Fitting a nanobody to a helical site on RteC

The site considered here, on the RteC protein from Flavobacteriaceae, posed a mixed chemical problem. Its helices displayed aromatic rings among lysines, arginines and acidic side chains, so a binder had to cover nonpolar surface without leaving the nearby charges deprived of both water and partners.

The target sequence was: MNEEKLFKYISFLKAEFARHSYDEYIDEDEINQLNIEIRRFKKYVIDSTIISDAFKQEIYKVDFNLEETRHNRSKPSIFFWLFGGDYGKRYAEQENRKNRFQKLSNDLENLEFRLKAM

The starting nanobody (VHH) was: QVQLQESGGGLVQAGGSLRLSCAASGTIIRNYNMGWYRQAPGKQREWVAGILAGGSTDYADFVKGRFTISRDNAKNTVFLQMNSLKPEDTAVYYCNRMLSLFGSSEGPWGKGTQVTVSS

Computed backbone of the complex, before any changes:
């Protein structure tokens, strides 16, 4: 019961990360909003007097860094190639972004399992 | 481009029921945390209910036990079943992605669907 809000928050973030792992494109405002929610979650965990120290230590193991997701977020225009764009590099960066979000979603799913087994 | 269409509103007597629908196009709604919001004249838009991509639901205190949010992935639609309606539930109802567990959603907002509960 005391951890109900914690699990709702984890489920919310897991769903957001999973959604972005399927998106071909993401705008900067969505990444910024997601970073805001990540910061809110971290503050909630740090400030909580209800979440046990054991749970907090498991949560701290998750790396929420989104720095690498900021590349190649929009659909390329036909002018991308005309102005020297590298489609191969752009595609690789897009796949790295999607893989990062998939890893984050998996990390949160694994976190859920670990917390429930404690 | 994602488009959300709210429907199902109307005029109903207190104690009655309505079922709102939120049909989505341009995206697969199953993967989104989705919410219902409402705005009465002269008031701020407020969160009513949410359904997470994993199926978990949550409700504002003022509607608990009376409203039920659900999702039909085959129809790409989110529903809000509203029972035991009160005059205080009179508002325009909107659906949108939930971008925050604790906060408002960002636009764009649709036209919404008007719910009017007469006493």
């Amino acid at each position: 019961m005391n951890e109900e809000k914690l699990f709702k928050y984890i489920s919310f973030l897991k769903a957001e990360f999973a959604r972005h792992s399927y998106d071909e494109y993401i705008d900067e405002d969505e990444i910024n909003q997601l970073n805001i929610e990540i910061r809110r979650f971290k503050k909630y965990v740090i400030d909580s007097t209800i979440i046990s120290d054991a749970f907090k230590q498991e949560i701290y193991k998750v790396d929420f860094n989104l720095e690498e997701t900021r590349h190649n977020r929009s659909k390329p225009s036909i002018f991308f190639w005309l102005f020297g764009g590298d489609y191969g590099k752009r595609y690789a960066e897009q796949e790295n972004r999607k893989n990062r979000f998939q890893k984050l979603s998996n990390d949160l799913e694994n976190l859920e399992f670990r917390l429930k087994a404690m | 481009q994602v488009q959300l269409q709210e429907s199902g509103g109307g005029l109903v007597q207190a104690g009655g029921s309505l079922r709102l629908s939120c049909a989505a196009s341009g995206t697969i709604i199953r993967n989104y945390n989705m919410g219902w919001y409402r705005q009465a004249p002269g008031k701020q838009r407020e969160w009513v209910a949410g359904i997470l991509a994993g199926g978990s639901t949550d409700y504002a205190d003022f509607v608990k036990g009376r409203f039920t949010i659900s999702r039909d992935n085959a129809k790409n639609t989110v529903f809000l079943q509203m029972n035991s309606l009160k005059p205080e539930d009179t508002a325009v109802y909107y659906c949108n992605r939930m971008l925050s567990l604790f906060g408002s959603s960002e636009g764009p907002w649709g036209k919404g669907t008007q719910v009017t509960v007469s006493s």

All structures and outcomes here were computed, with no affinity measurements behind them. Residues are numbered sequentially along each chain, not by an antibody scheme. Each variant was compared with the parent sequence, meaning the best design up to that point, and only changes that improved on it were kept.

The first change was F102N in CDR3, where the binder's Phe102 lay against target Lys5 and Tyr9. It was predicted to be harmless but brought no gain. Asn102 only grazed target Arg40, and CDR2 lost some packing against target Ser11 and Lys8. The ring's contacts apparently contributed little.

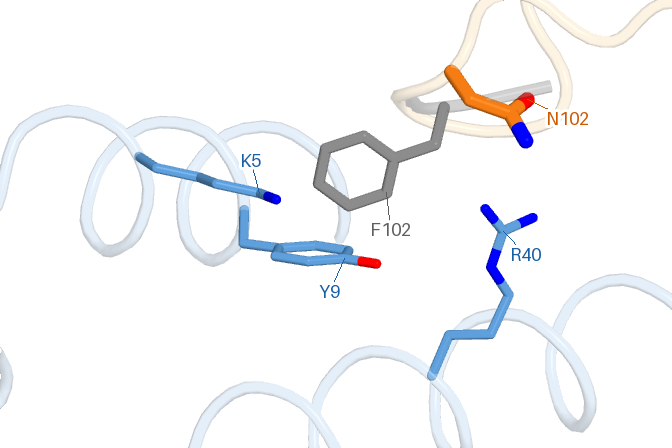
F102N is shown near target Lys5, Tyr9 and Arg40, with the old side chain in gray, the new one in orange and target residues in blue. The close-ups each come from a single predicted structure, whose polar contacts are dashed; the description keeps to bonds found in a majority of the models.

N31W in CDR1 came together with A53E in CDR2. The binder's Asn31 had brushed target Ala15, Arg19 and Tyr22, and its Ala53 just reached that same alanine. This variant was a poorer predicted binder and could not be placed reliably on the target. Either the bulky indole or a carboxylate beside a nonpolar methyl group may have been responsible.

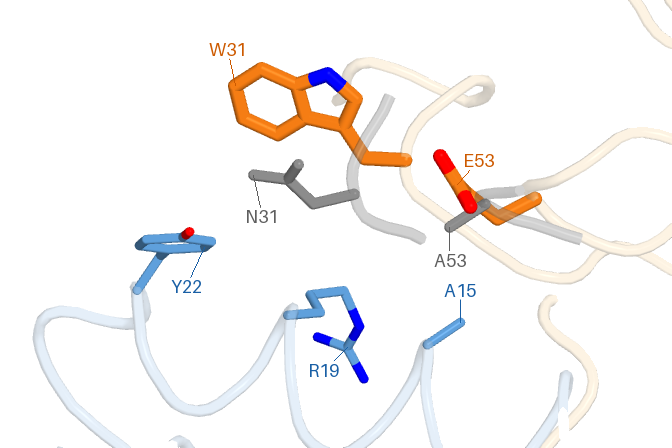
N31W and A53E are shown with target Ala15, Arg19 and Tyr22.

Another variant combined N33H with S100F. In CDR1, Asn33 rested on target Phe12 and hydrogen bonded to its backbone, while Ser100 in CDR3 hydrogen bonded to target Glu37 and Arg40. The pair was predicted to be harmful, and no dependable binding geometry emerged. Both changes put rings in place of compact polar groups, so either could have disrupted those bonds.

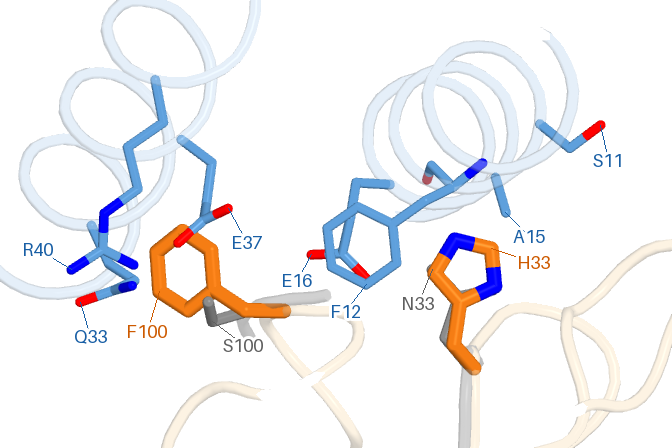
N33H and S100F are laid onto the parent's pose, near target Phe12, Glu37 and Arg40.

M98P and L99F altered neighbors in CDR3. Met98 had light contact with target Phe12 and Glu16, and the binder's Leu99 with target Phe12, Gln33 and Glu37. The result was a poorer predicted binder whose placement was uncertain. Proline may have distorted the loop, or phenylalanine may have crowded it.

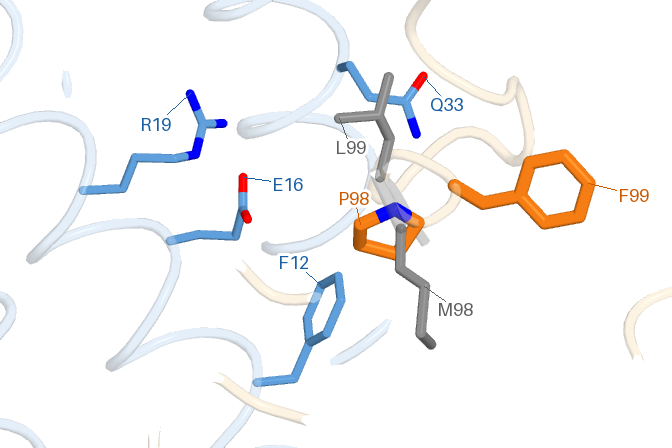
M98P and L99F are overlaid on the parent's pose with target Phe12, Glu16, Arg19 and Gln33.

N33Y changed only the binder asparagine that packed against target Phe12 and bonded to its backbone. It was predicted to be harmful, leaving no trustworthy model of the complex. A hydrogen bond to the main chain requires a close approach, which a short amide probably allowed and a long aromatic side chain did not.

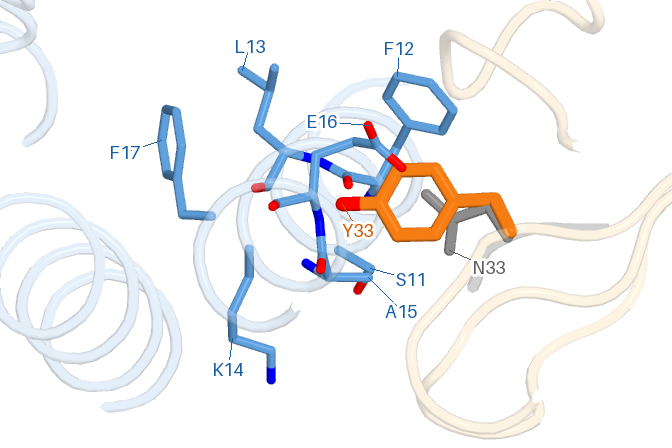
N33Y is laid onto the parent's pose beside the target stretch from Ser11 to Phe17.

L101G removed the CDR3 side chain that sat against target Tyr9 and Phe12. This made a poorer predicted binder, with no clear docking arrangement. Nonpolar cover for those rings probably mattered, although glycine could also have loosened the loop.

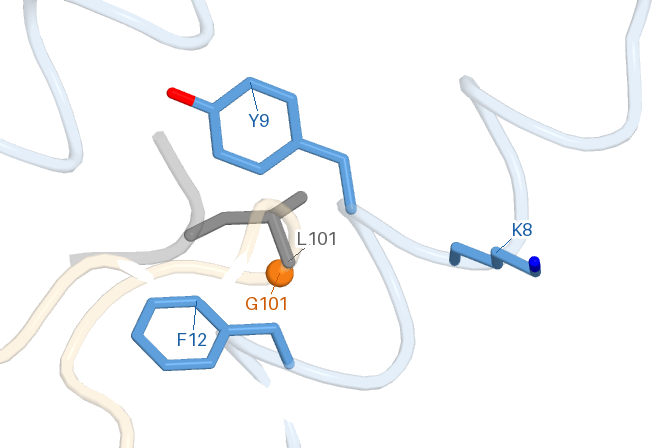
L101G is shown with target Lys8, Tyr9 and Phe12.

A53V enlarged the CDR2 alanine that just reached target Ala15. Predicted binding stayed about level, so the change was not kept. The variant's position on the target was uncertain, leaving no contacts to explain the result.

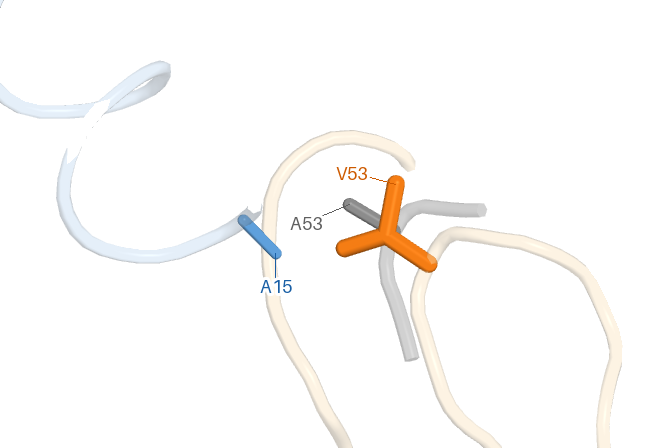
A53V is shown beside target Ala15.

N31Y and L52Y introduced tyrosines into CDR1 and CDR2. The binder's Asn31 had skimmed target Ala15, Arg19 and Tyr22, and its Leu52 lay against target Ser11 and Phe12. Together the changes were predicted to be harmful, and the complex could not be modelled with confidence. Crowding at the already packed position 52 was plausible, but neither change was tested alone.

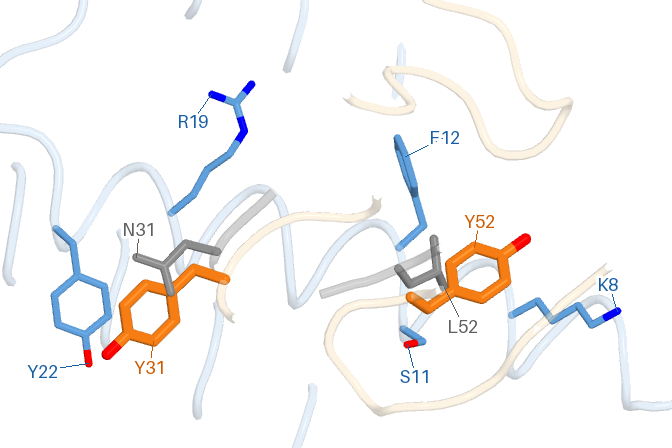
N31Y and L52Y appear with target Lys8, Ser11, Phe12, Arg19 and Tyr22.

L101F put an aromatic ring in place of the CDR3 leucine that touched target Tyr9 and Phe12. The variant was a far better predicted binder and became the parent sequence. Phe101 packed against target Lys5, Lys8, Tyr9 and Phe12, and its backbone hydrogen bonded to target Glu37. The binder's Met98 also settled against target Phe12. The broader side chain probably filled the space between the target's rings and the hydrocarbon stems of its lysines more completely, which would also fit the loss seen with glycine.

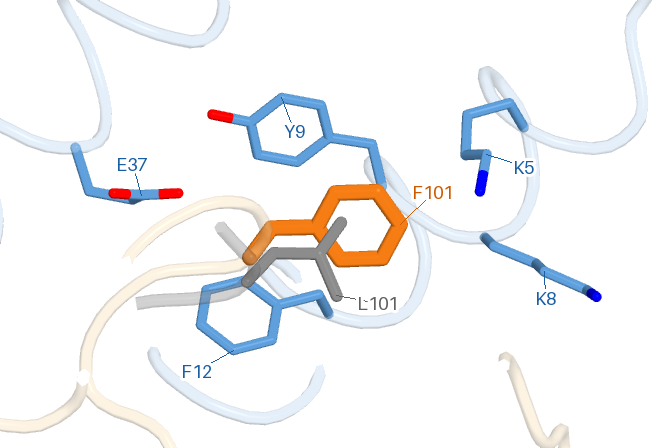
L101F is shown among target Lys5, Lys8, Tyr9, Phe12 and Glu37.

On that background, Y32G removed the CDR1 ring that leaned on target Arg19. The change was predicted to be harmful. Gly32 made no lasting contact, and the binder's Arg97 lost its salt bridge to target Glu30. Arg97 now packed against target Arg19, and binder Asn33 gained a hydrogen bond to target Glu16, but these evidently did not compensate. The tyrosine may have both covered the target arginine and organized nearby side chains.

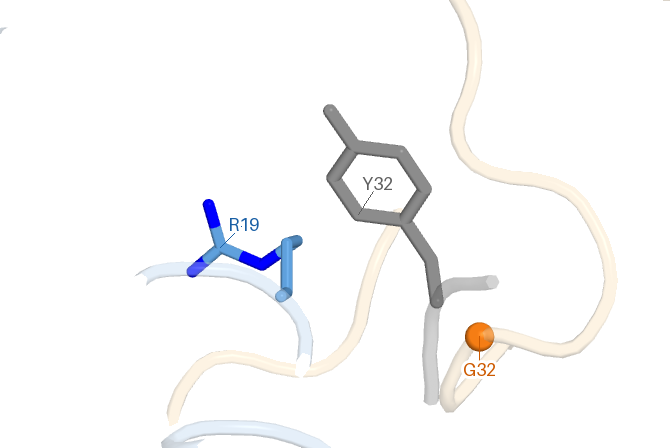
Y32G is shown next to target Arg19.

S100A and F101R were made together, replacing the binder hydroxyl that bonded to target Glu37 and Arg40 and the ring lodged among target Lys5, Lys8, Tyr9 and Phe12. A far poorer predicted binder resulted, with no reliable placement. Lost hydrogen bonds and a positive charge near the target lysines were both plausible causes, and their effects could not be separated.

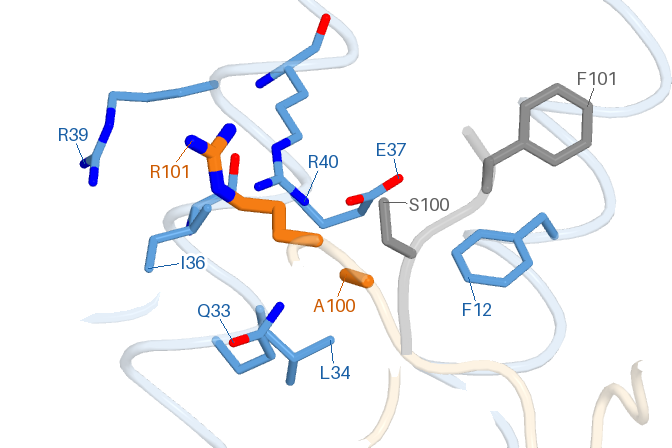
S100A and F101R are laid onto the parent's pose near target Phe12, Gln33, Glu37 and Arg40.

S104D added a negative charge at a CDR3 serine that had no persistent target contact. It was predicted to be harmless, and the parent sequence stayed as it was. The aspartate found no steady partner either, presumably remaining in water.

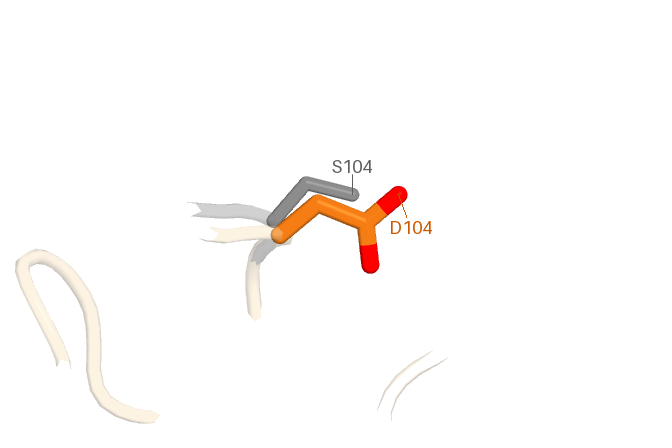
S104D is shown with no target residue close enough to draw.

S100M changed only the binder serine that bonded to target Glu37 and Arg40. This was predicted to be very harmful, and no convincing bound arrangement was found. Methionine is longer and lacks a hydroxyl, so it probably gave up the hydrogen bonds while pushing nonpolar bulk against charged groups.

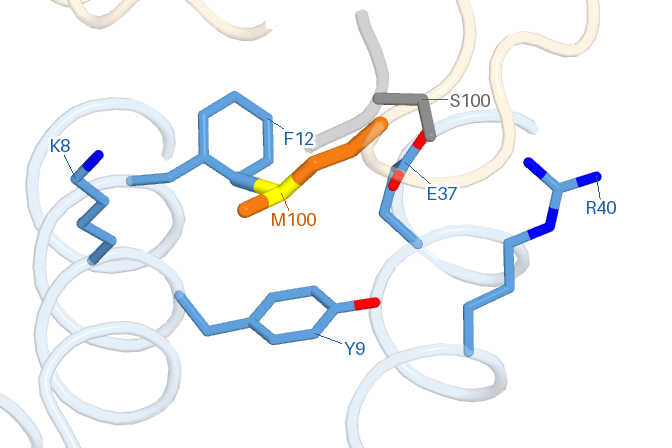
S100M appears with target Lys8, Tyr9, Phe12, Glu37 and Arg40.

E106L replaced a CDR3 glutamate that made only glancing contact with target Gln33. The change was predicted to be helpful and joined L101F in the parent sequence. Leu106 packed against target Glu30 and Gln33, and the binder's Leu99 now also rested on that glutamate. Removing a negative charge near target Asp29 and Glu30 may have relieved repulsion, while leucine could lie along the carbon portions of the polar side chains.

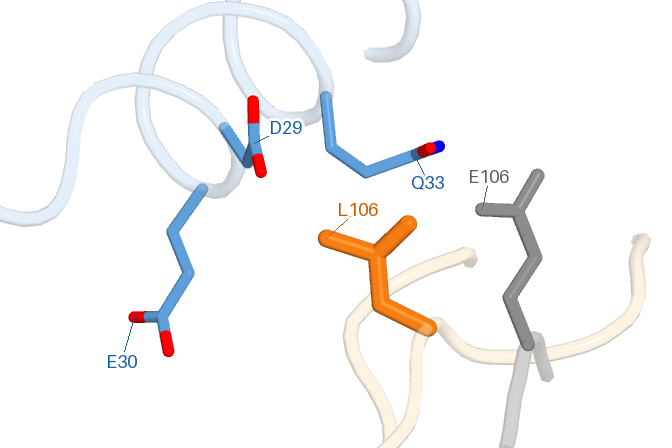
E106L is shown with target Asp29, Glu30 and Gln33.

L99I swapped the binder leucine now resting on target Glu30 for its isomer. The variant was a poorer predicted binder. Ile99 merely brushed target Phe12, Gln33 and Glu37. Elsewhere, binder Ser56 gained packing against target Lys8, and binder Arg97 gained a salt bridge to target Glu16 and packing against target Arg19. Branching closer to the backbone probably spoiled the local fit, at a cost that the added contacts did not repay.

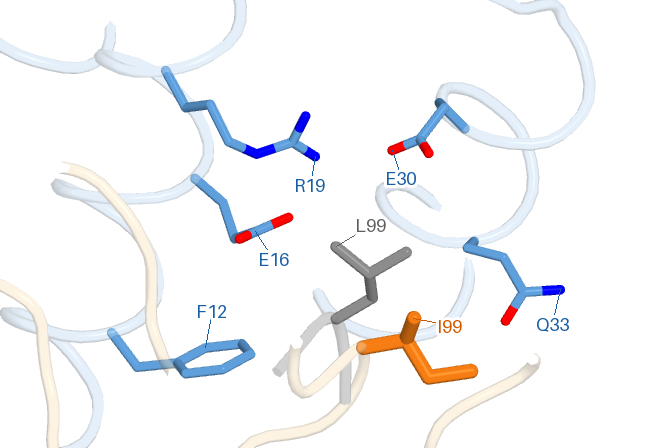
L99I is shown with target Phe12, Glu16, Arg19, Glu30 and Gln33.

S104D was then made in the parent sequence carrying Leu106, where the binder's Ser104 still had no stable target contact. It was predicted to be neither helpful nor harmful and was not kept. Asp104 again engaged nothing consistently, suggesting that this position lay outside the working interface.

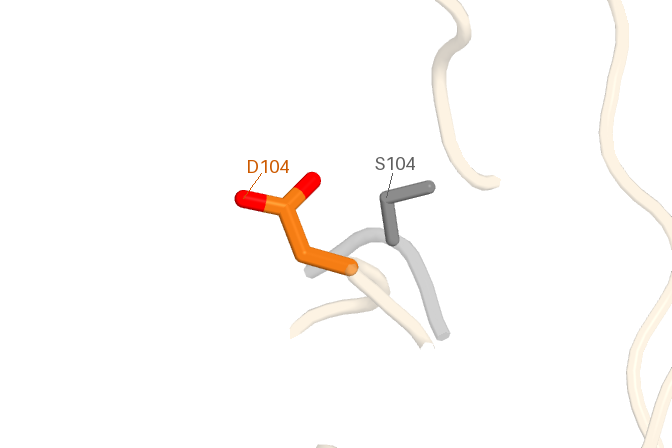
S104D is shown in this parent, with no target residue near enough to include.

A53V and G54N changed adjacent CDR2 residues. Ala53 had lightly touched target Ala15, while the binder's Gly54 had no regular partner. This variant was a better predicted binder, and both changes were carried forward. Val53 packed against target Ala15, and the new Asn54 hydrogen bonded to target Ser11, plausibly giving each a chemically matched partner. Valine alone had been neutral, but in an earlier parent sequence, so the gain could not be assigned to either change.

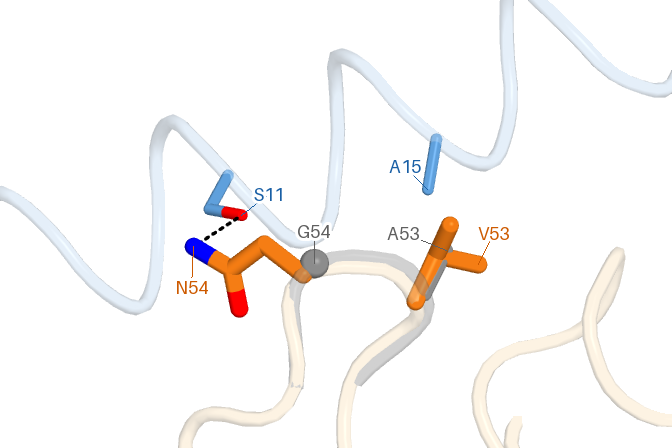
A53V and G54N appear beside target Ser11 and Ala15.

S100H put an imidazole in place of the binder hydroxyl that bonded to target Glu37 and Arg40. It produced a far poorer predicted binder with no well-defined position on the target. Since histidine can form hydrogen bonds, the loss suggested that serine's small size and geometry mattered as well as its polarity.

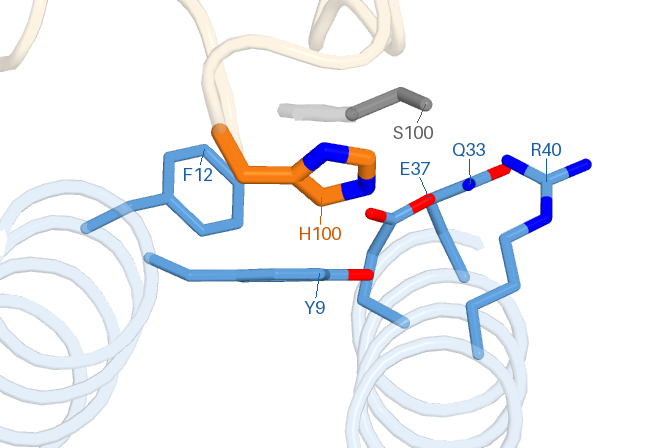
S100H is overlaid on the parent's pose with target Tyr9, Phe12, Gln33, Glu37 and Arg40.

L52W enlarged the CDR2 leucine, which by then lay against target Lys8 and Phe12. The change was predicted to be very harmful, and the variant could not be docked with confidence. The indole was probably too large for the space, consistent with the earlier loss in the pair containing L52Y.

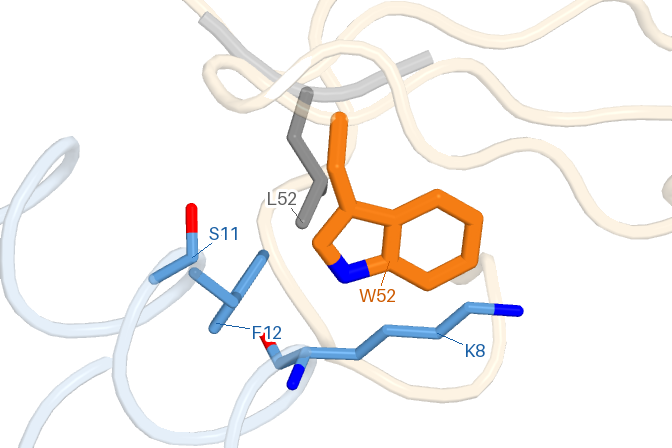
L52W is shown with target Lys8, Ser11 and Phe12.

The best design overall carried A53V, G54N, L101F and E106L. It was a far better predicted binder than the starting nanobody, and its interface was modelled with confidence.

Its sequence was: QVQLQESGGGLVQAGGSLRLSCAASGTIIRNYNMGWYRQAPGKQREWVAGILVNGSTDYADFVKGRFTISRDNAKNTVFLQMNSLKPEDTAVYYCNRMLSFFGSSLGPWGKGTQVTVSS

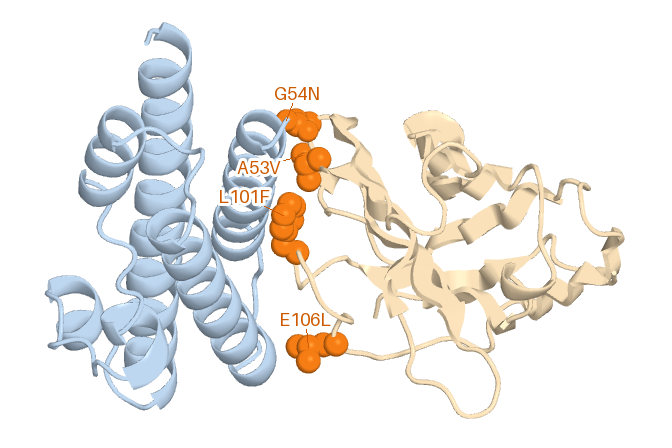
The whole final complex is shown with the target in pale blue, the binder in pale orange and the side chains that differ from the start as orange spheres.

For this target, the predictions favored a phenylalanine at binder position 101, set against target Lys5, Lys8, Tyr9 and Phe12, next to a small serine at 100 bonding to target Glu37 and Arg40. Around target Phe12 they favored the binder's compact Asn33 and medium-sized Leu52. They also favored binder Tyr32 over target Arg19, with binder Arg97 bridging to target Glu30.

Toward the edges, the preferred binder residues were leucines at 99 and 106, both against target Glu30 in the final model, with Leu106 also reaching target Asp29. Binder Val53 and Asn54 were favored as a pair, facing target Ala15 and Ser11, while positions 102 and 104 tolerated the polar replacements tried. The predictions argued against larger side chains at binder positions 33, 52 and 100, against glycine at 32 or 101, and against even the seemingly conservative isoleucine at 99.